Client: The target is ADP-ribose pyrophosphatase: MTLRIKPRAASSAIVRNGDRLLLVRRINPPSKDMFAFPGGRAEEGETPDETALRELHEETGIIARRPQLFATYDLPTRDAKGVLTSHYFLSVFTVETDADPLVTVGDDAADAGWYTLAEIRLLPAPESVVECAERLLA

The starting nanobody, numbered sequentially along its chain, is: QVQLVQSGGGLVQAGGSLRLSCAASVRNFSYYVMGWYRQAPGKQRELVADILNETHTNYADSGKGRFTISRDNAKNTVYLQMNRLKPEDTAVYYCHAANLFIDLPSAWGQGTQVTVSS

In silico complex, binder last:
Amino acid sequence: MTLRIKPRAASSAIVRNGDRLLLVRRINPPSKDMFAFPGGRAEEGETPDETALRELHEETGIIARRPQLFATYDLPTRDAKGVLTSHYFLSVFTVETDADPLVTVGDDAADAGWYTLAEIRLLPAPESVVECAERLLA
Amino acid sequence: QVQLVQSGGGLVQAGGSLRLSCAASVRNFSYYVMGWYRQAPGKQRELVADILNETHTNYADSGKGRFTISRDNAKNTVYLQMNRLKPEDTAVYYCHAANLFIDLPSAWGQGTQVTVSS
């Protein structure tokens, strides 16, 4: 049995409105001006779904409900010697909102918007975001 | 898991060129924003360049026009081509990987010294 750093929890939220998904643009390095789903690290005592809803609200002002687990990612990080230095477990949820939810961009995002699949393919977004969009909108 | 192993670097005369390489031990390399940072003695680590893909890159002003970041997803490798090097480019250069689903702590390479003599 090998002792391991316990995974730290993180969550993100995918909001769909019709043929569009909500993305936020990052304002600070690393990855300045690149697009991703809203999300962040869990606070003490939060469940993954609570984290997704809280981060969505903090970043975009949206109050959502009925989070449904869409994907998980196991994210260990090791130094050059192979020693585990951090470990995150990411839970990605789809969520439900009222029609046409109002977006209010939070302090740590430069912009937020609704994008169709065709638009997402052209945005500076990681391939993982594009793949999620394809699964949901194609 | 993300593990970053750097190569390249060394001593070069002003006006010369170096190419830094960083190989990533990850399954979905294309999901990561790869980057290069540097830290000169007594200074804070600063961004040099980062890359999502061939059409979406960012460069710090200090190396703009002289440095080119590129990536080869088939080899899980990111490169920094540094041309027309100046003594002020002397620093330890670090490779960096970030996953953009959320703002997670990133992985760093071990660092490589670049020394530019006048």
């Amino acid at each position: 049995m090998t002792l391991r750093i316990k995974p730290r929890a993180a969550s993100s939220a995918i909001v769909r409105n019709g043929d569009r998904l909500l993305l936020v643009r990052r304002i600070n390095p690393p990855s300045k001006d690149m697009f991703a789903f809203p999300g962040g690290r869990a606070e003490e005592g939060e469940t993954p779904d609570e984290t997704a809803l809280r981060e969505l609200h903090e970043e975009t002002g949206i109050i959502a409900r009925r989070p449904q687990l869409f994907a998980t990612y196991d994210l260990p990080t090791r130094d050059a010697k192979g020693v585990l230095t951090s470990h995150y477990f990411l839970s990605v949820f789809t969520v439900e909102t009222d029609a046409d939810p109002l977006v209010t961009v939070g302090d740590d995002a430069a912009d937020a918007g609704w994008y169709t699949l065709a638009e997402i393919r052209l945005l500076p977004a990681p391939e993982s975001v594009v793949e999620c969009a394809e699964r949901l909108l194609a | 898991q993300v593990q970053l192993v750097q190569s390249g670097g060394g001593l070069v005369q002003a006006g010369g060129s170096l190419r830094l390489s960083c190989a990533a031990s990850v399954r979905n390399f294309s999901y990561y924003v790869m980057g290069w940072y540097r830290q000169a003695p007594g200074k804070q680590r600063e961004l040099v360049a980062d890359i999502l893909n061939e059409t979406h890159t960012n460069y710090a002003d200090s190396g703009k026009g002289r440095f080119t970041i590129s990536r080869d997803n088939a080899k899980n490798t990111v490169y920094l081509q540094m041309n027309r090097l100046k003594p002020e480019d002397t620093a330890v250069y670090y490779c960096h990987a970030a996953n953009l689903f959320i703002d997670l702590p990133s992985a760093w390479g071990q660092g490589t010294q670049v020394t530019v003599s006048s």

Consultant: Every structure and binding effect discussed here is a computational prediction, not a measurement.

Client: The first round gives the binder tryptophan in place of Tyr31, glycine in place of Ile102, tyrosine in place of Asp103 and leucine in place of Ser106. What happens?

Consultant: Predicted affinity rises, and this becomes the parent, the design that further mutations build on. The starting nanobody has no reliable placement. Now Trp31 lies against target Glu127, Ser128 and Glu131, Tyr103 against target Arg26, and Leu106 against target Leu75 and Tyr88. Gly102 makes no lasting contact, and no single mutation can take the credit.

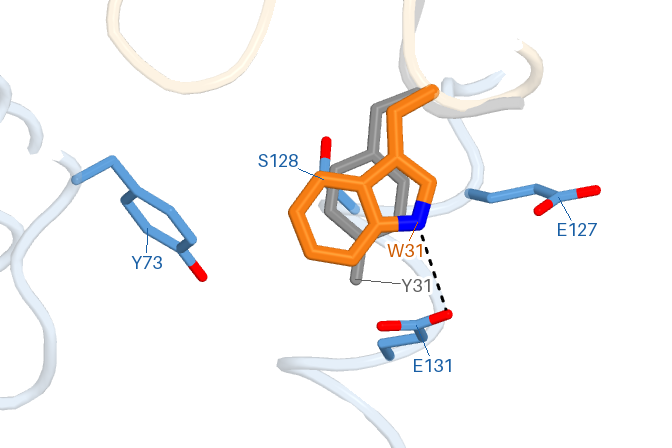
Tryptophan (orange) in place of binder Tyr31 (gray), with target Glu127, Ser128 and Glu131 (blue). Only one of the repeated predictions is pictured each time, with dashes for its possible hydrogen bonds; a bond that most other predictions lack is treated as absent in the text.

Client: And leucine in place of Asn99?

Consultant: Predicted affinity falls sharply, so the parent stays. The binder no longer docks convincingly, which the contacts don't explain, since Asn99 has no steady partner.

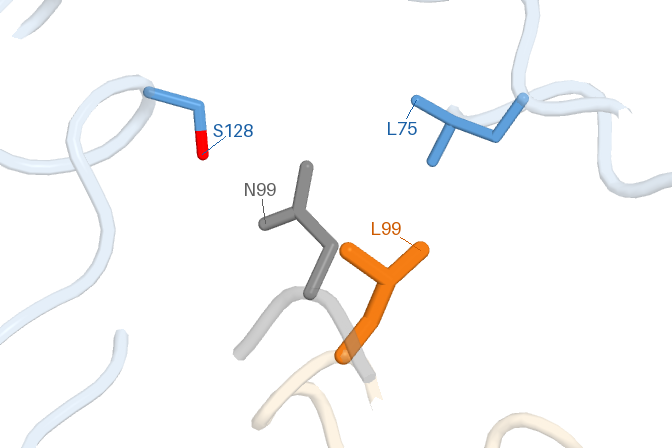
Leucine in place of Asn99, with target Leu75 and Ser128.

Client: What about leucine in place of Phe101 and serine in place of Tyr103?

Consultant: Predicted affinity rises, and both are kept. Phe101 fills a largely hydrophobic target pocket including Phe37, Tyr73, Leu90 and Val129, whereas Leu101 retains only Leu90. Ser103 still meets target Arg26. These reduced contacts don't account for the gain.

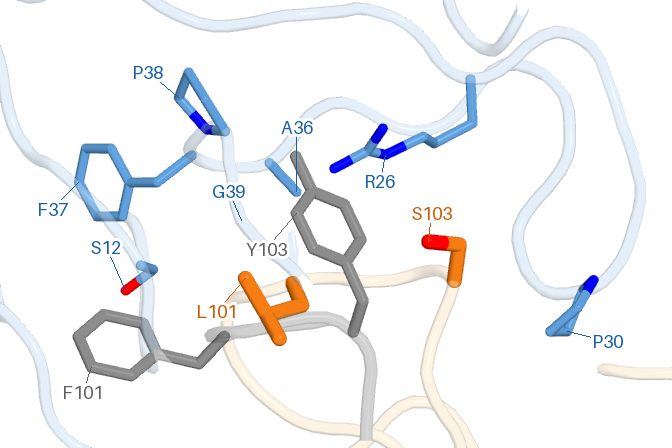
Leucine in place of Phe101 and serine in place of Tyr103, with target Arg26 and Phe37.

Client: Histidine in place of Asn58, with serine in place of Leu100?

Consultant: There is a steep fall in predicted affinity, with no dependable pose. In the parent, Asn58 hydrogen-bonds to the target's Lys32 backbone and Leu100 rests on target Tyr73 and Leu90. Losing either interaction could be responsible.

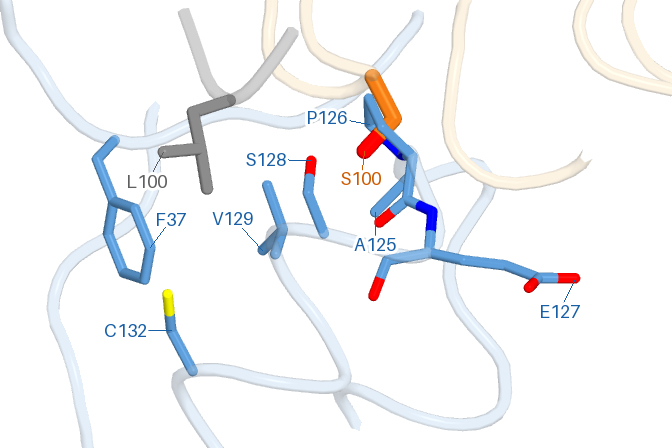
Serine in place of Leu100, overlaid on the parent's pose, with target Phe37, Pro126 and Ser128.

Client: How about tyrosine in place of Trp31, leucine in place of Asn99 and isoleucine in place of Ser103?

Consultant: Predicted affinity rises greatly, giving a new parent. Tyr31 covers the same target helix as tryptophan and adds hydrogen bonds to its Ser128 and Glu131. Ile103 stays on target Arg26, while binder Leu100 shifts toward target Ser31 and Pro126. Leu99 only grazes the target; it is harmful alone in round two, so its effect seems to depend on its neighbours.

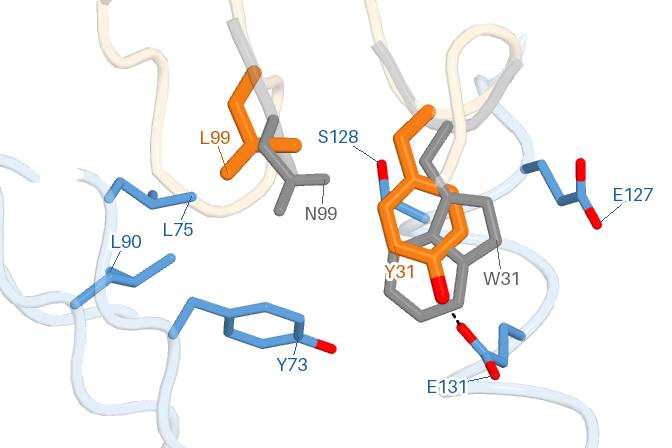
Tyrosine in place of Trp31 and leucine in place of Asn99, with target Leu75, Ser128 and Glu131.

Client: Tyrosine in place of Leu101 and isoleucine in place of Gly102?

Consultant: Predicted affinity falls a long way. Tyr101 adds hydrogen bonds to target Ser128 and Val129, and Ile102 reaches target Ala10. Burying a hydroxyl or losing glycine's flexibility may outweigh those additions.

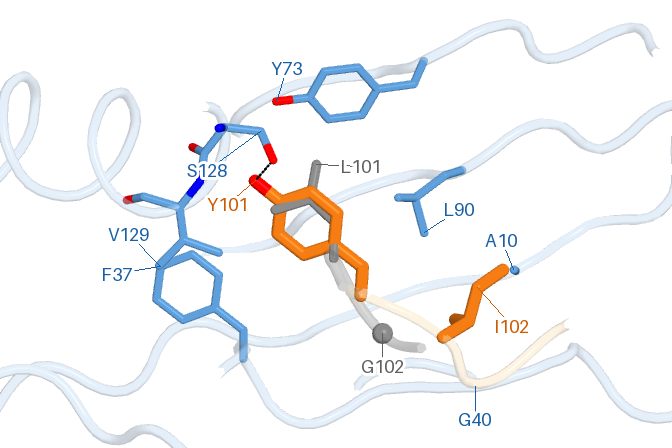
Tyrosine in place of Leu101 and isoleucine in place of Gly102, with target Ala10, Phe37 and Ser128.

Client: What comes of lysine in place of Tyr31, glutamate in place of Leu100 and isoleucine in place of Leu101?

Consultant: Predicted affinity falls heavily, and the binder's placement becomes uncertain. Three well-packed side chains change together. Glutamate plausibly suits Leu100's nonpolar site, beside target Met34, Ala36 and Pro126, especially poorly.

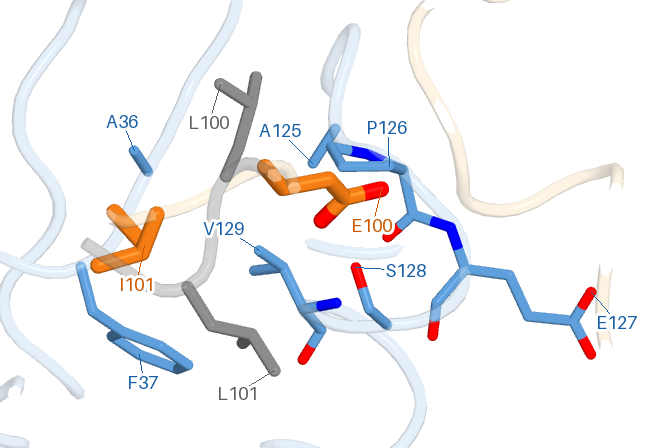
Glutamate in place of Leu100 and isoleucine in place of Leu101, overlaid on the parent's pose, with target Ala36, Phe37 and Pro126.

Client: Isoleucine in place of Tyr32 and valine in place of Leu52?

Consultant: The pair brings a large fall in predicted affinity and no trustworthy pose. Tyr32 only brushes target Leu75, but Leu52 covers target Met34, Pro124, Ala125 and Pro126, where valine may fit less well.

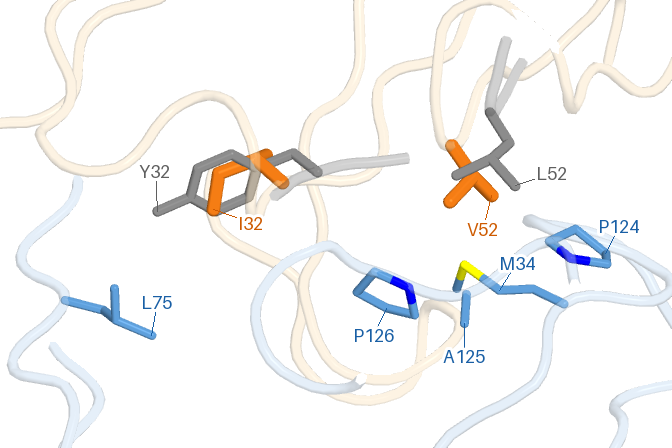
Isoleucine in place of Tyr32 and valine in place of Leu52, with target Met34, Leu75 and Pro126.

Client: And isoleucine in place of Leu52, with threonine in place of Leu104?

Consultant: Predicted affinity falls sharply. Both positions keep their partners, including target Tyr88 for Thr104, but binder Tyr31 loses its hydrogen bond to target Glu131. New contacts elsewhere suggest a shifted fit.

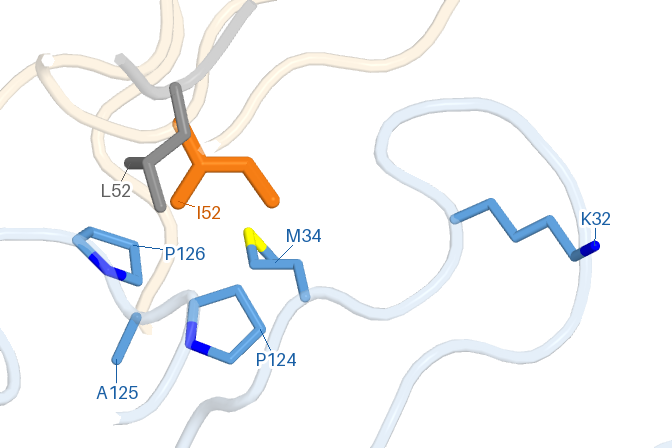
Isoleucine in place of Leu52, with target Met34, Pro124 and Pro126.

Client: Arginine in place of Ser30, isoleucine in place of Leu100 and histidine in place of Leu104?

Consultant: Predicted affinity falls far below the parent's, and no clear binding mode emerges. The parent's backbone hydrogen bonds from Ser30 to target Glu127 and from Leu100 to target Phe37 may be disturbed, but the mutations can't be separated.

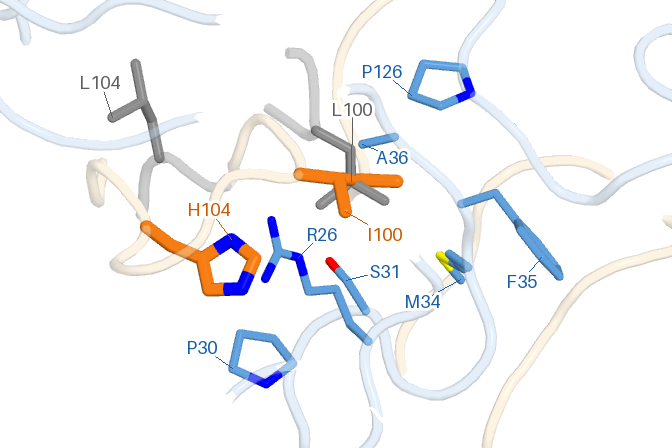
Isoleucine in place of Leu100 and histidine in place of Leu104, with target Arg26, Met34 and Ala36.

Client: What does isoleucine in place of Leu52 do alone?

Consultant: It is enough for a steep fall in predicted affinity. Isoleucine touches the same patch as leucine, yet binder Gln3 and Val5 lose target Asp79 and Ala80. Branching next to the backbone, which valine shares, may change how the binder sits.

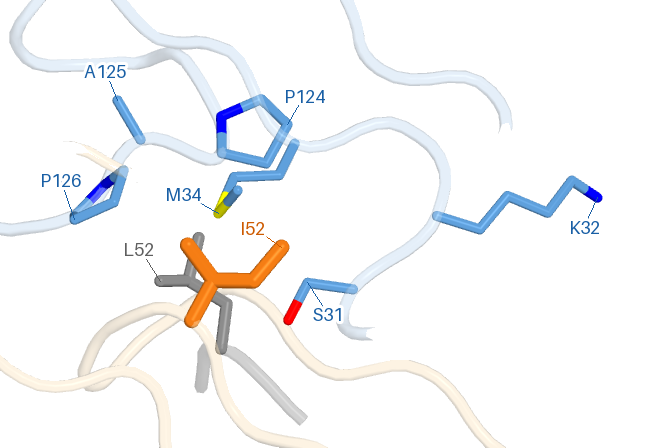
Isoleucine in place of Leu52, with target Met34, Ala125 and Pro126.

Client: Tyrosine in place of Gly102?

Consultant: Predicted affinity falls. Glycine skims target Gly39 and Gly40, while tyrosine presses on both, plus Ala10 and Leu90. The loop may need glycine's small size or backbone freedom more than extra contact.

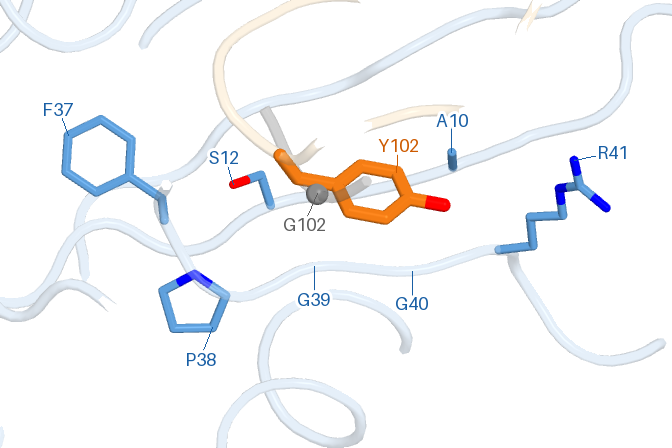
Tyrosine in place of Gly102, with target Ala10, Gly39 and Gly40.

Client: Threonine in place of Ser30 and tyrosine in place of Leu100?

Consultant: A large fall in predicted affinity follows. The side chains keep their partners, and Tyr100 also reaches target Arg26, but the backbone pairings with target Glu127 and Phe37 vanish, which may be the cost.

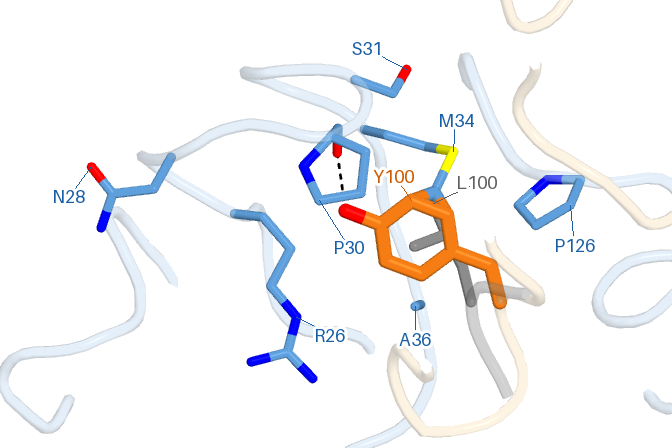
Tyrosine in place of Leu100, with target Arg26, Met34 and Pro126.

Client: How about arginine in place of Ile51 and asparagine in place of Gly102?

Consultant: Predicted affinity falls steeply, leaving no credible pose. Both original residues touch the target only lightly, so the trouble may lie in the binder's own loop shapes.

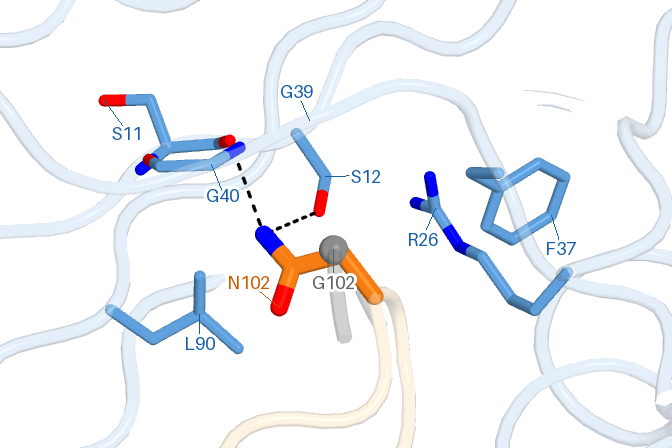
Asparagine in place of Gly102, with target Ser12, Gly39 and Gly40.

Client: Tyrosine in place of Ile103?

Consultant: Predicted affinity rises, and this becomes the parent. Both residues lean on target Arg26, but an aromatic ring may suit arginine's flat, charged group better. Binder Gly102 also gains a backbone hydrogen bond with target Phe37.

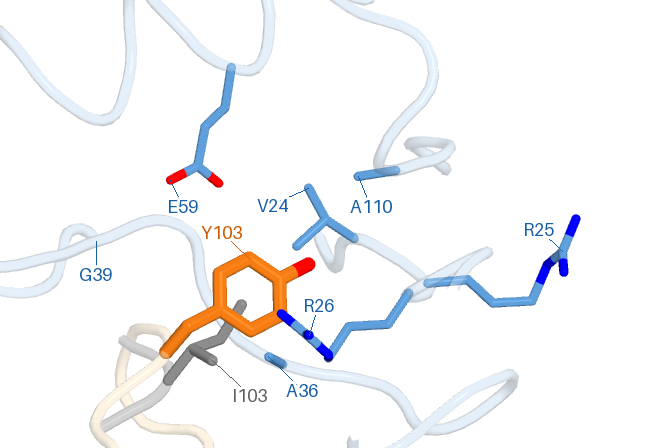
Tyrosine in place of Ile103, with target Arg26, Ala36 and Gly39.

Client: And tyrosine in place of Leu104?

Consultant: Here predicted affinity falls. The side chain leaves target Ala10 and Tyr88 to hydrogen-bond with Arg26. Binder Ser30, Tyr31 and Leu100 lose backbone hydrogen bonds, apparently a poor trade.

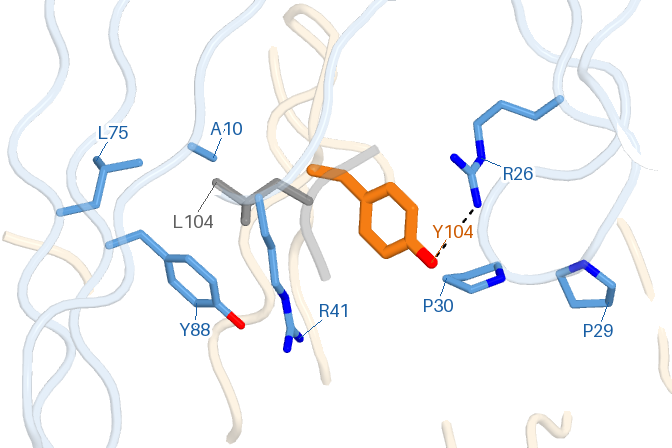
Tyrosine in place of Leu104, with target Ala10, Arg26 and Tyr88.

Client: Tyrosine in place of Leu101, with aspartate in place of Tyr103?

Consultant: The result is a fall in predicted affinity. Asp103 forms a salt bridge with target Arg26 and Tyr101 hydrogen-bonds to target Ser128, but binder Ser30 loses its backbone pairing with target Glu127. The new polar contacts may not repay the cost of shedding water.

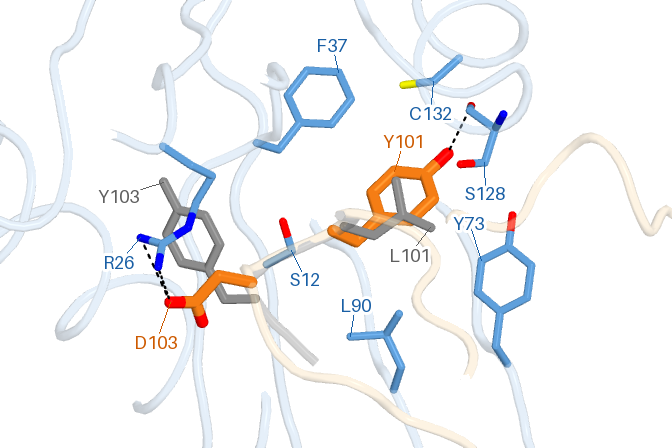
Tyrosine in place of Leu101 and aspartate in place of Tyr103, with target Arg26, Phe37 and Ser128.

Client: Which design comes out best?

Consultant: The parent from round fifteen, whose predicted affinity is far above the start's. It carries Leu99, Leu101, Gly102, Tyr103 and Leu106, with Tyr31 restored: QVQLVQSGGGLVQAGGSLRLSCAASVRNFSYYVMGWYRQAPGKQRELVADILNETHTNYADSGKGRFTISRDNAKNTVYLQMNRLKPEDTAVYYCHAALLLGYLPLAWGQGTQVTVSS

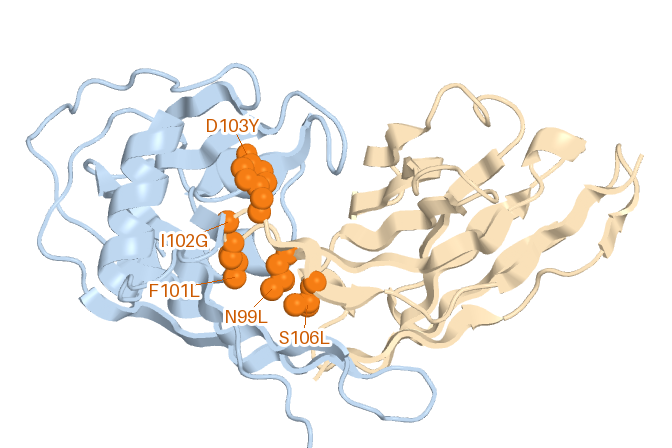
The final complex, with the target pale blue, the binder pale orange and side chains that differ from the start as orange spheres.

Client: So what does this target want from a binder?

Consultant: The predictions favor leucines on its nonpolar patches: binder Leu52 and Leu100 around target Met34 and Pro126, Leu101 in the target's Phe37 pocket, and Leu104 and Leu106 on target Tyr88. They also favor Tyr31 against the target's Glu131 helix, Tyr103 against target Arg26, glycine at binder position 102, and intact backbone pairing with target Phe37 and Glu127.

Single mutations argue against isoleucine at binder position 52 and tyrosine at 102 or 104. Combined mutations suggest, less firmly, leaving Leu100 alone and avoiding tyrosine at 101. Added contacts, even a salt bridge, do not guarantee higher predicted affinity.